Mutating an antibody Fv against holo-[acyl-carrier-protein] synthase

The starting design is an antibody Fv that sits against a largely helical face of bacterial holo-[acyl-carrier-protein] synthase. No laboratory measurements lie behind what follows: every structure and every outcome is a computed prediction.

Target: MEIGVDCIPISRFKNIEKNKNLLKKIFTEKEMEYCLKRKPSKQHFAVRFAAKEAILKALYPLNIILPLNQIEILNQEKTGQPYVNIKNLPKKLNIKLSLSHAGNMAIAHALIYK

Starting design: VH: QVQLQESGPGLVKPSETLSLTCTVSGGLISSKNLYFGWIRQPPGKGLEWIGSIFYTGITFYNPSLKSRVTISVDTSKNQFSLKMNSMTAADTAVYYCARSISPESSSFLGLLNRAFLYWGQGTLVTVSS VL: QSALTQPPSVSGAPGQRVAISCTGSSADLFIGADVHWYQQLPRTAPKLLIYGNNKRASGVPDRFSGSQSGTSASLVITGLQPEDEADYFCQSLDVVIAQQVFGTGTKVTVL

The predicted pose of the binder on its target:
Amino acid sequence: MEIGVDCIPISRFKNIEKNKNLLKKIFTEKEMEYCLKRKPSKQHFAVRFAAKEAILKALYPLNIILPLNQIEILNQEKTGQPYVNIKNLPKKLNIKLSLSHAGNMAIAHALIYK
Amino acid sequence: QVQLQESGPGLVKPSETLSLTCTVSGGLISSKNLYFGWIRQPPGKGLEWIGSIFYTGITFYNPSLKSRVTISVDTSKNQFSLKMNSMTAADTAVYYCARSISPESSSFLGLLNRAFLYWGQGTLVTVSS
Amino acid sequence: QSALTQPPSVSGAPGQRVAISCTGSSADLFIGADVHWYQQLPRTAPKLLIYGNNKRASGVPDRFSGSQSGTSASLVITGLQPEDEADYFCQSLDVVIAQQVFGTGTKVTVL
């Protein structure tokens, strides 16, 4: 069982929409579509970035490192619950997420277990 | 005071494997939250990060070198090592080992984005037939 | 390959101010990552000067300062002294591929 936590200032993302090439390197098309339809978009990008970092922080003790855009953070349509989609995970792992923000801070927790 | 010292051959033939060792004194390599790296510098040129090893034994490598590089640690000897396969003339450089500052951040990027505080004096490795 | 671009050289007379830029070749180099700075005297190992964008390492004179804004970072030396003649390198992280990256290096000449 591995755990990761990360927090990041939302303000780091205030101009992220203007940087389309960077967005494509960090986020999937579905993530970009979700975030860009919401105004302001910055908190939605920030919390997904924090989630990807939290997941990587939990995965690296297992010697697993993935590109950021291969870690897809989505929301359940009915409940809005966050979940993770990773295609190239070398082992079968369960990943649970909890996301939150307050003021200028986005926070993500990831729990990874077999 | 923490000191690092590189050791290994100064001359390697093309296609052969370079093996370097860094000996750490004045501190334990197994100390929590420390990060150790290998950096090289071709004569008259800039610095290139080769890879690093975290105190847990986890390694990170420069993607352009990853296929031929292995970094390892021997806690009983307080040493960490670099092996680089398939050496060519382009690999001629001064090779440094280094140890990070203490962690400043709890983020994943903060774990990897540390400055190197202690450096070995460097060892010149020449690749020539 | 990701790289941090620095001017090849800068010069100044003793007492003058010099600044060294460090610019990402990609806009993604600085989001979430700090910049560090090293001094390298001839035939010696690099020495840490500035870490975390703007924090001086122990024993580093206060005439050395660092800053980061957008896709660029800067090392400033005020009151330039003859012993400041050296090579200077920045370092950061390419956040996309999690690669540590050094700058191309800047030679500072004291006139």

Binder residues carry H: or L: for the heavy or light chain, and target residues have no prefix. Numbering is sequential along each chain, not an antibody scheme.

CDR-H3 lies along a target helix. H:F108 packs on E53, L56, K57 and Y60, flanked by H:L109 on F49 and E53, H:L111 on Y60, and a backbone hydrogen bond from H:S106 to K57. CDR-H2 covers Y60 and the loop residue I65, while the light chain reaches F13, L22 and K25. Each mutant is compared with the parent, the best design so far.

The first mutant combines H:F108->L with L:A33->L. The phenylalanine lies across E53, L56, K57 and Y60, and the alanine grazes R12. The predicted outcome for engagement of the target is a large loss, and the parent stays. The mutant has no reliable placement, so its contacts cannot be read. Losing a broad ring could explain this, as could crowding near R12.

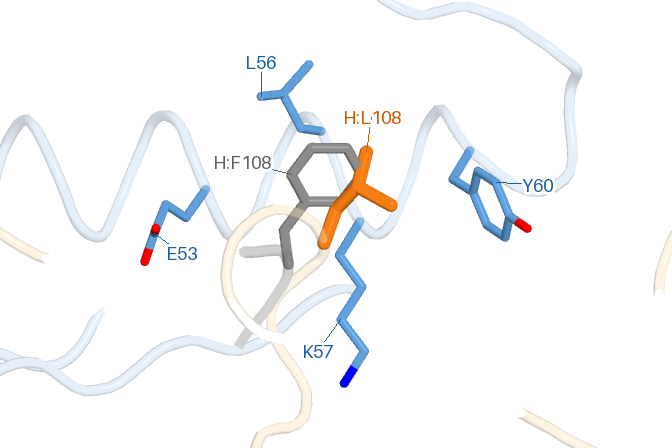
H:F108->L beside E53, L56, K57 and Y60, with the old side chain gray, the new one orange and target residues blue. Only one of the repeated predictions is pictured each time, with dashes for its possible hydrogen bonds; a bond that most other predictions lack is treated as absent in the text.

H:F60->Y and L:V95->P alter a ring resting on I65 and a valine just touching L68. Honestly, this mutant looks like a step backward in the model, and it is dropped. Its position on the target is again uncertain. A hydroxyl might sit poorly beside I65, or proline might distort CDR-L3.

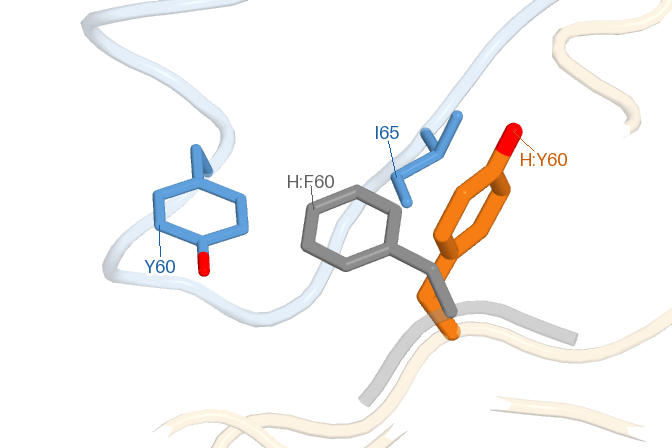
H:F60->Y with target Y60 and I65.

L:S26->Q lengthens a CDR-L1 residue that has no consistent target contact. Under this variant, interaction with the target is expected to be essentially unaffected, so serine stays. The glutamine only brushes N19, probably too lightly to matter.

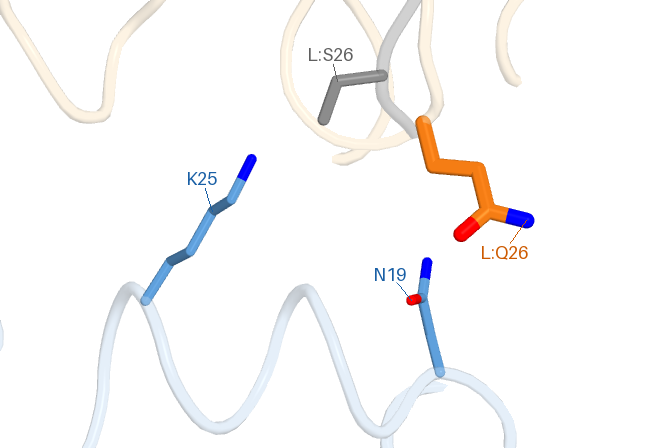
L:S26->Q with target N19 and K25.

L:F30->G and L:A98->Y change residues in CDR-L1 and CDR-L3, neither in regular contact with the target. The computed outcome is an improvement, and both mutations pass into a new parent. The tyrosine packs on I65 and hydrogen-bonds to the L66 backbone, while the glycine grazes R12. H:F108 gains a backbone hydrogen bond to E53, and H:I58 leaves Y60. Tyrosine plausibly suits a loop offering both a nonpolar side chain and an exposed backbone, though the glycine may also contribute.

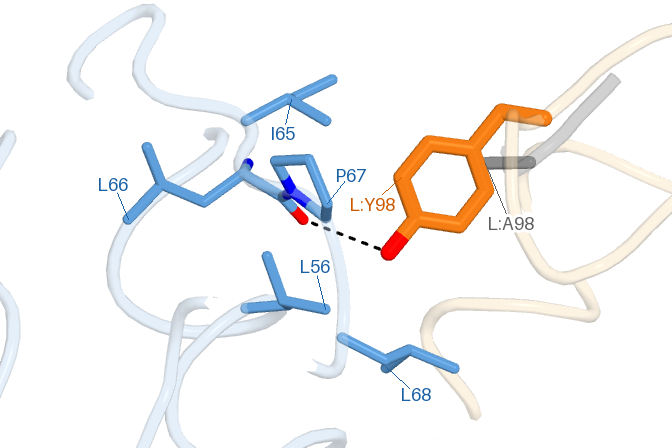
L:A98->Y with target L56 and I65 through L68.

H:S107->W replaces a serine lightly touching D6, E53 and K57, and L:Y98->V replaces the tyrosine that meets I65 and L66. This mutant looks like a long step backward in the prediction and is discarded. Tryptophan packs on F49 and E53, and valine still reaches I65, but the bond to L66 is gone. H:F108 loses its bond to E53, and both it and H:I58 come off I65. The bulky indole may displace CDR-H3 just as the light chain loses an anchor.

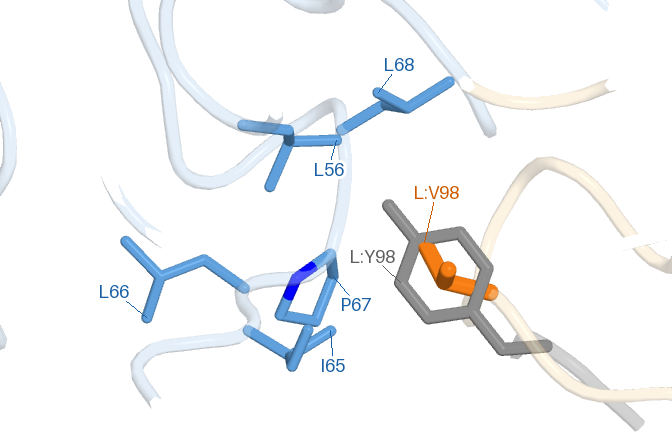
L:Y98->V with target L56 and I65 through L68.

H:T56->N, at a CDR-H2 residue grazing N63, comes with L:Y98->L, again removing the ring on I65 and its bond to L66. Interaction is predicted to be disfavoured, and the parent stands. Asparagine skims Y60, leucine hardly reaches I65 and L66, and H:I58 shifts from I65 to Y60. An aliphatic side chain cannot replace tyrosine's hydroxyl, which may be what both substitutes at L:98 lack.

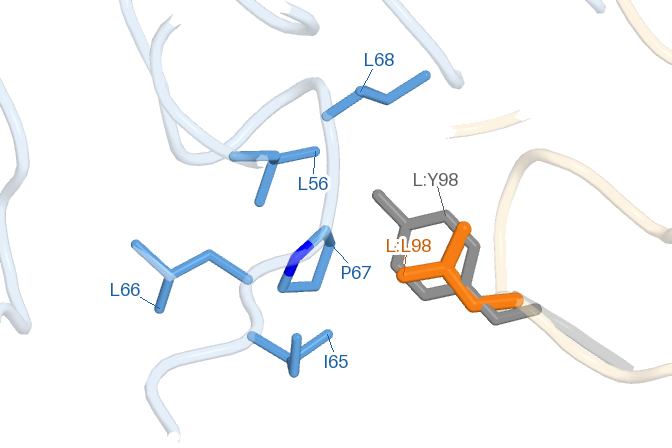
L:Y98->L with target L56 and I65 through L68.

H:L109->A trims a leucine that packs on F49 and E53 and bonds to E53 through its backbone, while H:L111->I reshapes one on Y60. The modelled outcome is no real change, and neither is kept. Alanine retains only the backbone bond, but isoleucine packs on both K57 and Y60, and H:F108 adds packing on E53. These gains may offset the loss, or the leucine at H:109 may contribute little.

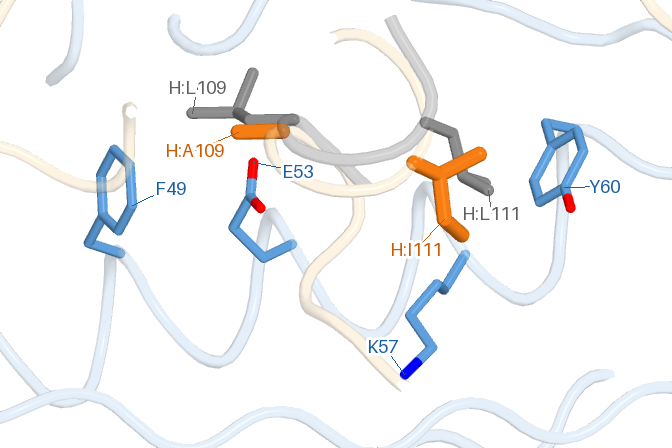
H:L109->A and H:L111->I with target F49, E53, K57 and Y60.

H:G110->A adds a methyl group to a CDR-H3 residue that stays clear of the target. The mutant looks like a wash in the model, so glycine remains. Alanine makes no lasting contact either. H:I58 regains Y60 and H:L109 loses its bond to E53, apparently at little net cost.

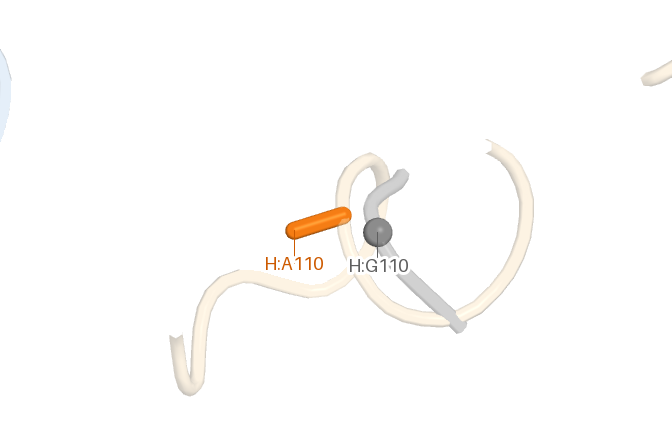
H:G110->A, with no target residue near enough to draw.

H:T56->N returns, now with L:G30->D, at positions grazing N63 and R12 respectively. Predicted interaction is about unaffected, and the parent is retained. Asparagine again skims Y60, and aspartate only brushes R12 without forming a salt bridge. Since H:T56->N is tolerated here, the earlier loss more likely came from L:Y98->L.

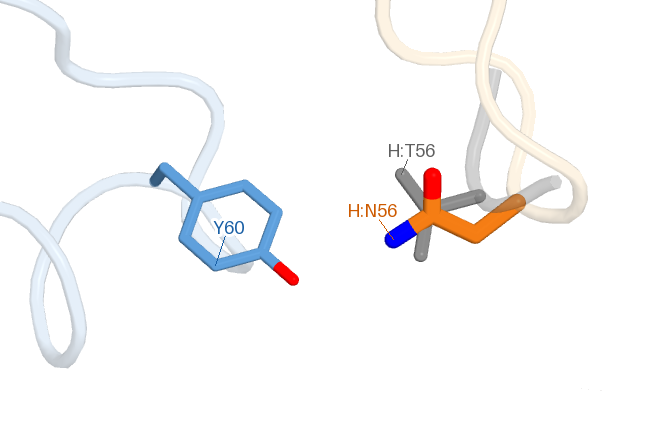
H:T56->N near Y60, with the old binder laid onto the new pose.

H:F108->M alone replaces the residue that packs on L56, K57, Y60 and I65 and makes a backbone bond to E53. The predicted outcome is a loss, so phenylalanine stays. Methionine keeps the bond and the helix contacts but misses I65. Nearby, H:I58 trades I65 for Y60, H:L109 stops packing on E53, and H:L111 leaves Y60. This single change suggests that a flat, rigid ring spans helix and loop, and supports its neighbours, better than a flexible chain.

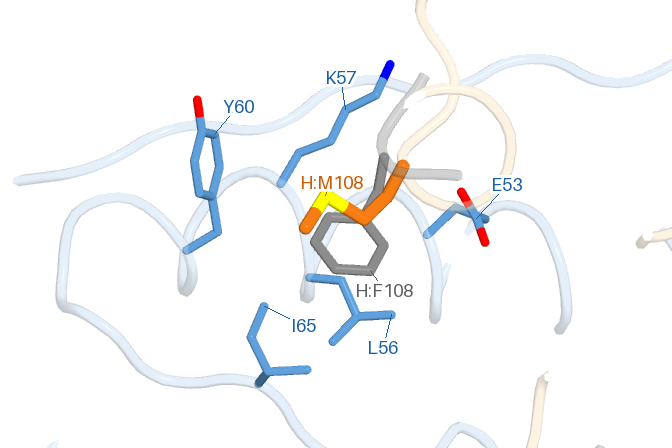
H:F108->M with target E53, L56, K57, Y60 and I65.

H:S106->F and H:S107->D alter the serine whose backbone bonds to K57 and the one grazing D6, E53 and K57. Honestly, the modelled mutant looks like a step backward, and it is set aside. Phenylalanine preserves the backbone bond, but aspartate brings negative charge close to D6 and E53. H:F108 loses its bond to E53, and H:L111 leaves Y60. Repulsion is the likeliest cause, although the new ring is not tested separately.

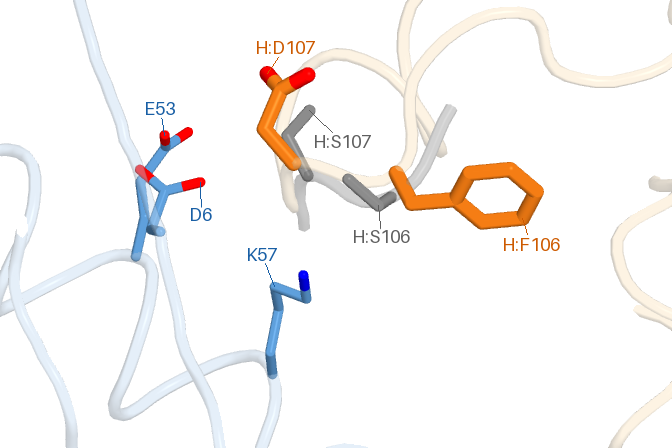
H:S106->F and H:S107->D with target D6, E53 and K57.

H:T56->D and L:G32->N change residues in slight contact with N63 and R12 respectively. Under this variant, interaction is expected to be little affected, and neither mutation carries forward. Asparagine hydrogen-bonds to R12 and E53 and packs on F49, while aspartate skims Y60. Among other shifts, H:I58 gives up N63 and I65 for Y60, and H:L111 loses Y60. The new bonds may merely repay lost packing and the cost of stripping water from polar groups.

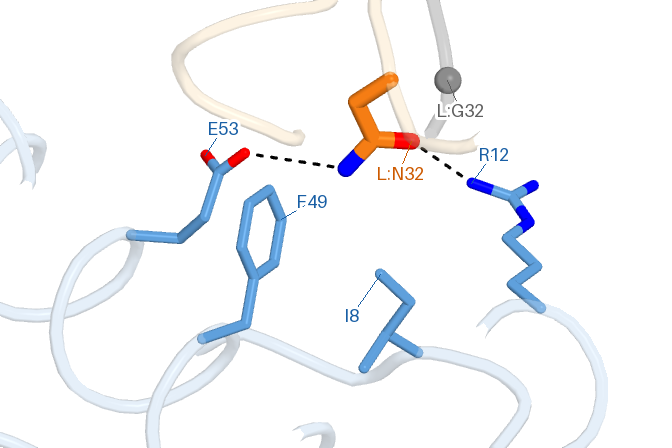
L:G32->N with target I8, R12, F49 and E53.

H:F60->L shrinks the CDR-H2 ring that rests on I65. The computed outcome is no appreciable change, and the parent holds. Leucine scarcely reaches I65, so close packing from this position seems dispensable.

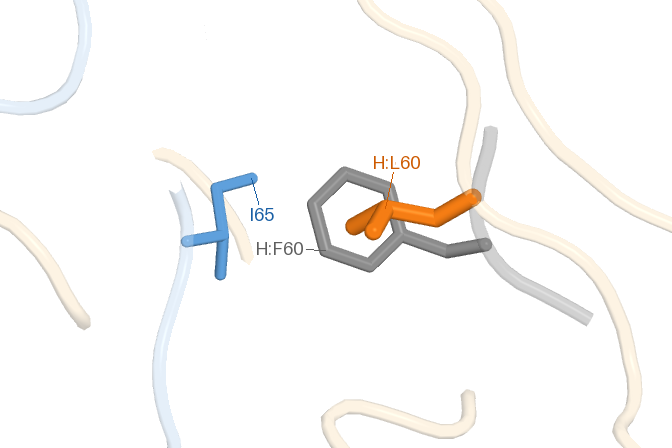
H:F60->L with target I65.

H:Y35->A removes a CDR-H1 ring with no stable target contact. The mutant looks like an improvement in the prediction and becomes the parent. Alanine does not engage the target either, but H:T56 and H:I58 now pack on Y60 while H:L111 leaves it. The effect is presumably indirect, perhaps giving nearby loops room to settle, and the contacts alone do not explain it.

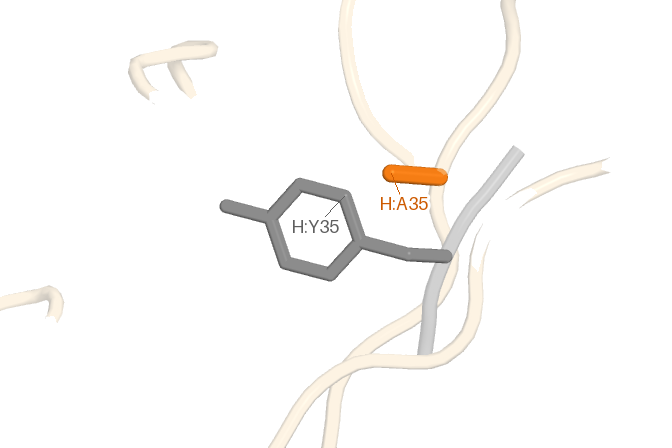
H:Y35->A, with no target residue within drawing range.

H:F108->M is now paired with L:D28->L. The phenylalanine spans E53, L56, K57, Y60 and I65, and the aspartate packs on L22. Interaction is predicted to be disfavoured, and both are dropped. Methionine misses L56 and I65, the backbone bonds from H:108 and H:109 to E53 vanish, and leucine finds no lasting partner. Methionine was unfavourable alone, so it may account for much of this.

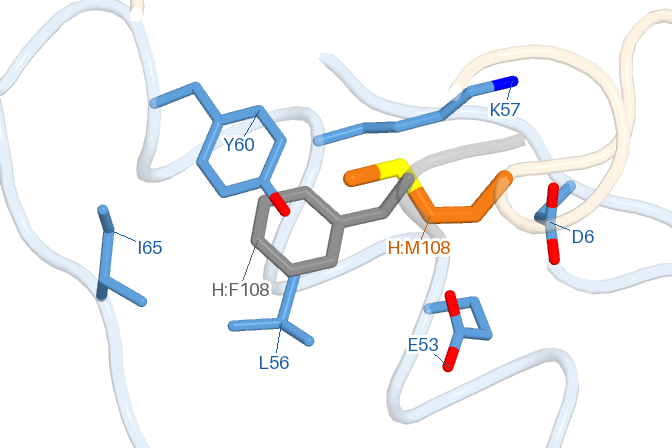
H:F108->M with target D6, E53, L56, K57, Y60 and I65.

H:F54->I replaces a ring grazing Y60, and H:F108->L replaces the one spanning E53 to I65. The predicted outcome is a large loss, leaving the parent in place. Isoleucine packs on Y60, but leucine retains only L56. L:I31 also picks up I16 and loses its backbone bond to R12. Both mutants carrying H:L108 fare much worse, which suggests that leucine cannot cover this surface, though neither isolates it.

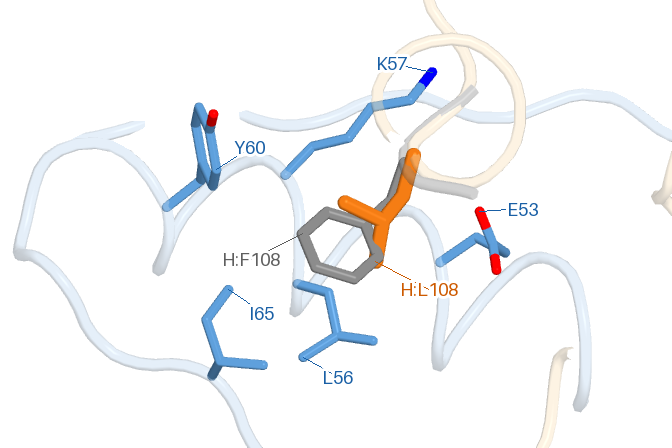
H:F108->L with target E53, L56, K57, Y60 and I65.

H:L109->F enlarges the leucine on F49 and E53, and L:D28->E lengthens the aspartate on L22. This mutant looks like an improvement in the model, and both mutations are kept. Phenylalanine preserves the packing and the backbone bond to E53 and extends to L68. Glutamate has no persistent contact, and L:I31 exchanges its bond to R12 for packing. Where alanine was tolerated, a ring may add something by reaching further across the nonpolar patch, but its share cannot be separated from the glutamate's.

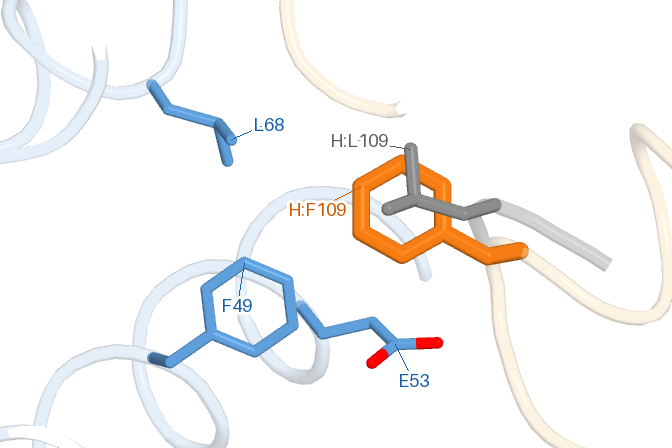
H:L109->F with target F49, E53 and L68.

That mutant is the best design overall, carrying H:Y35->A, H:L109->F, L:D28->E, L:F30->G and L:A98->Y. Its interface is confidently modelled, and its predicted engagement is far better than the starting design's.

Final design: VH: QVQLQESGPGLVKPSETLSLTCTVSGGLISSKNLAFGWIRQPPGKGLEWIGSIFYTGITFYNPSLKSRVTISVDTSKNQFSLKMNSMTAADTAVYYCARSISPESSSFFGLLNRAFLYWGQGTLVTVSS VL: QSALTQPPSVSGAPGQRVAISCTGSSAELGIGADVHWYQQLPRTAPKLLIYGNNKRASGVPDRFSGSQSGTSASLVITGLQPEDEADYFCQSLDVVIYQQVFGTGTKVTVL

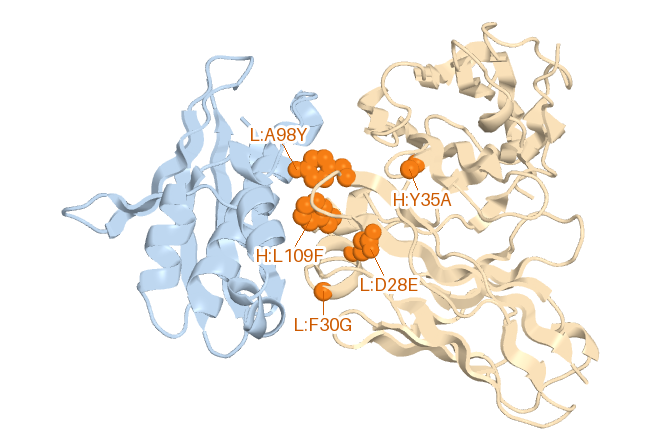
The final complex, with the target pale blue, the binder pale orange and side chains that differ from the start as orange spheres.

For this target, the predictions favour aromatic side chains across the helix from F49 to Y60 and the loop that follows it. The best evidence is for phenylalanine at H:108, spanning E53, L56, K57, Y60 and I65. Paired mutations also support tyrosine at L:98, packing on I65 and bonding to the L66 backbone, and more tentatively phenylalanine at H:109, reaching F49 and L68. Backbone bonds from CDR-H3 to E53 and K57 accompany these rings. Around them, aliphatic H:I58, H:L111, L:I31, L:V95 and L:V96 supply packing, and alanine is preferred to tyrosine at H:35.

The predictions argue against leucine or methionine at H:108 and aliphatic replacements at L:98. They also suggest keeping H:107 small and neutral beside D6 and E53, although bulk and negative charge there were tried only alongside other changes. Extra polar contacts around the rim, even new hydrogen bonds, bring no predicted gain in these mutants.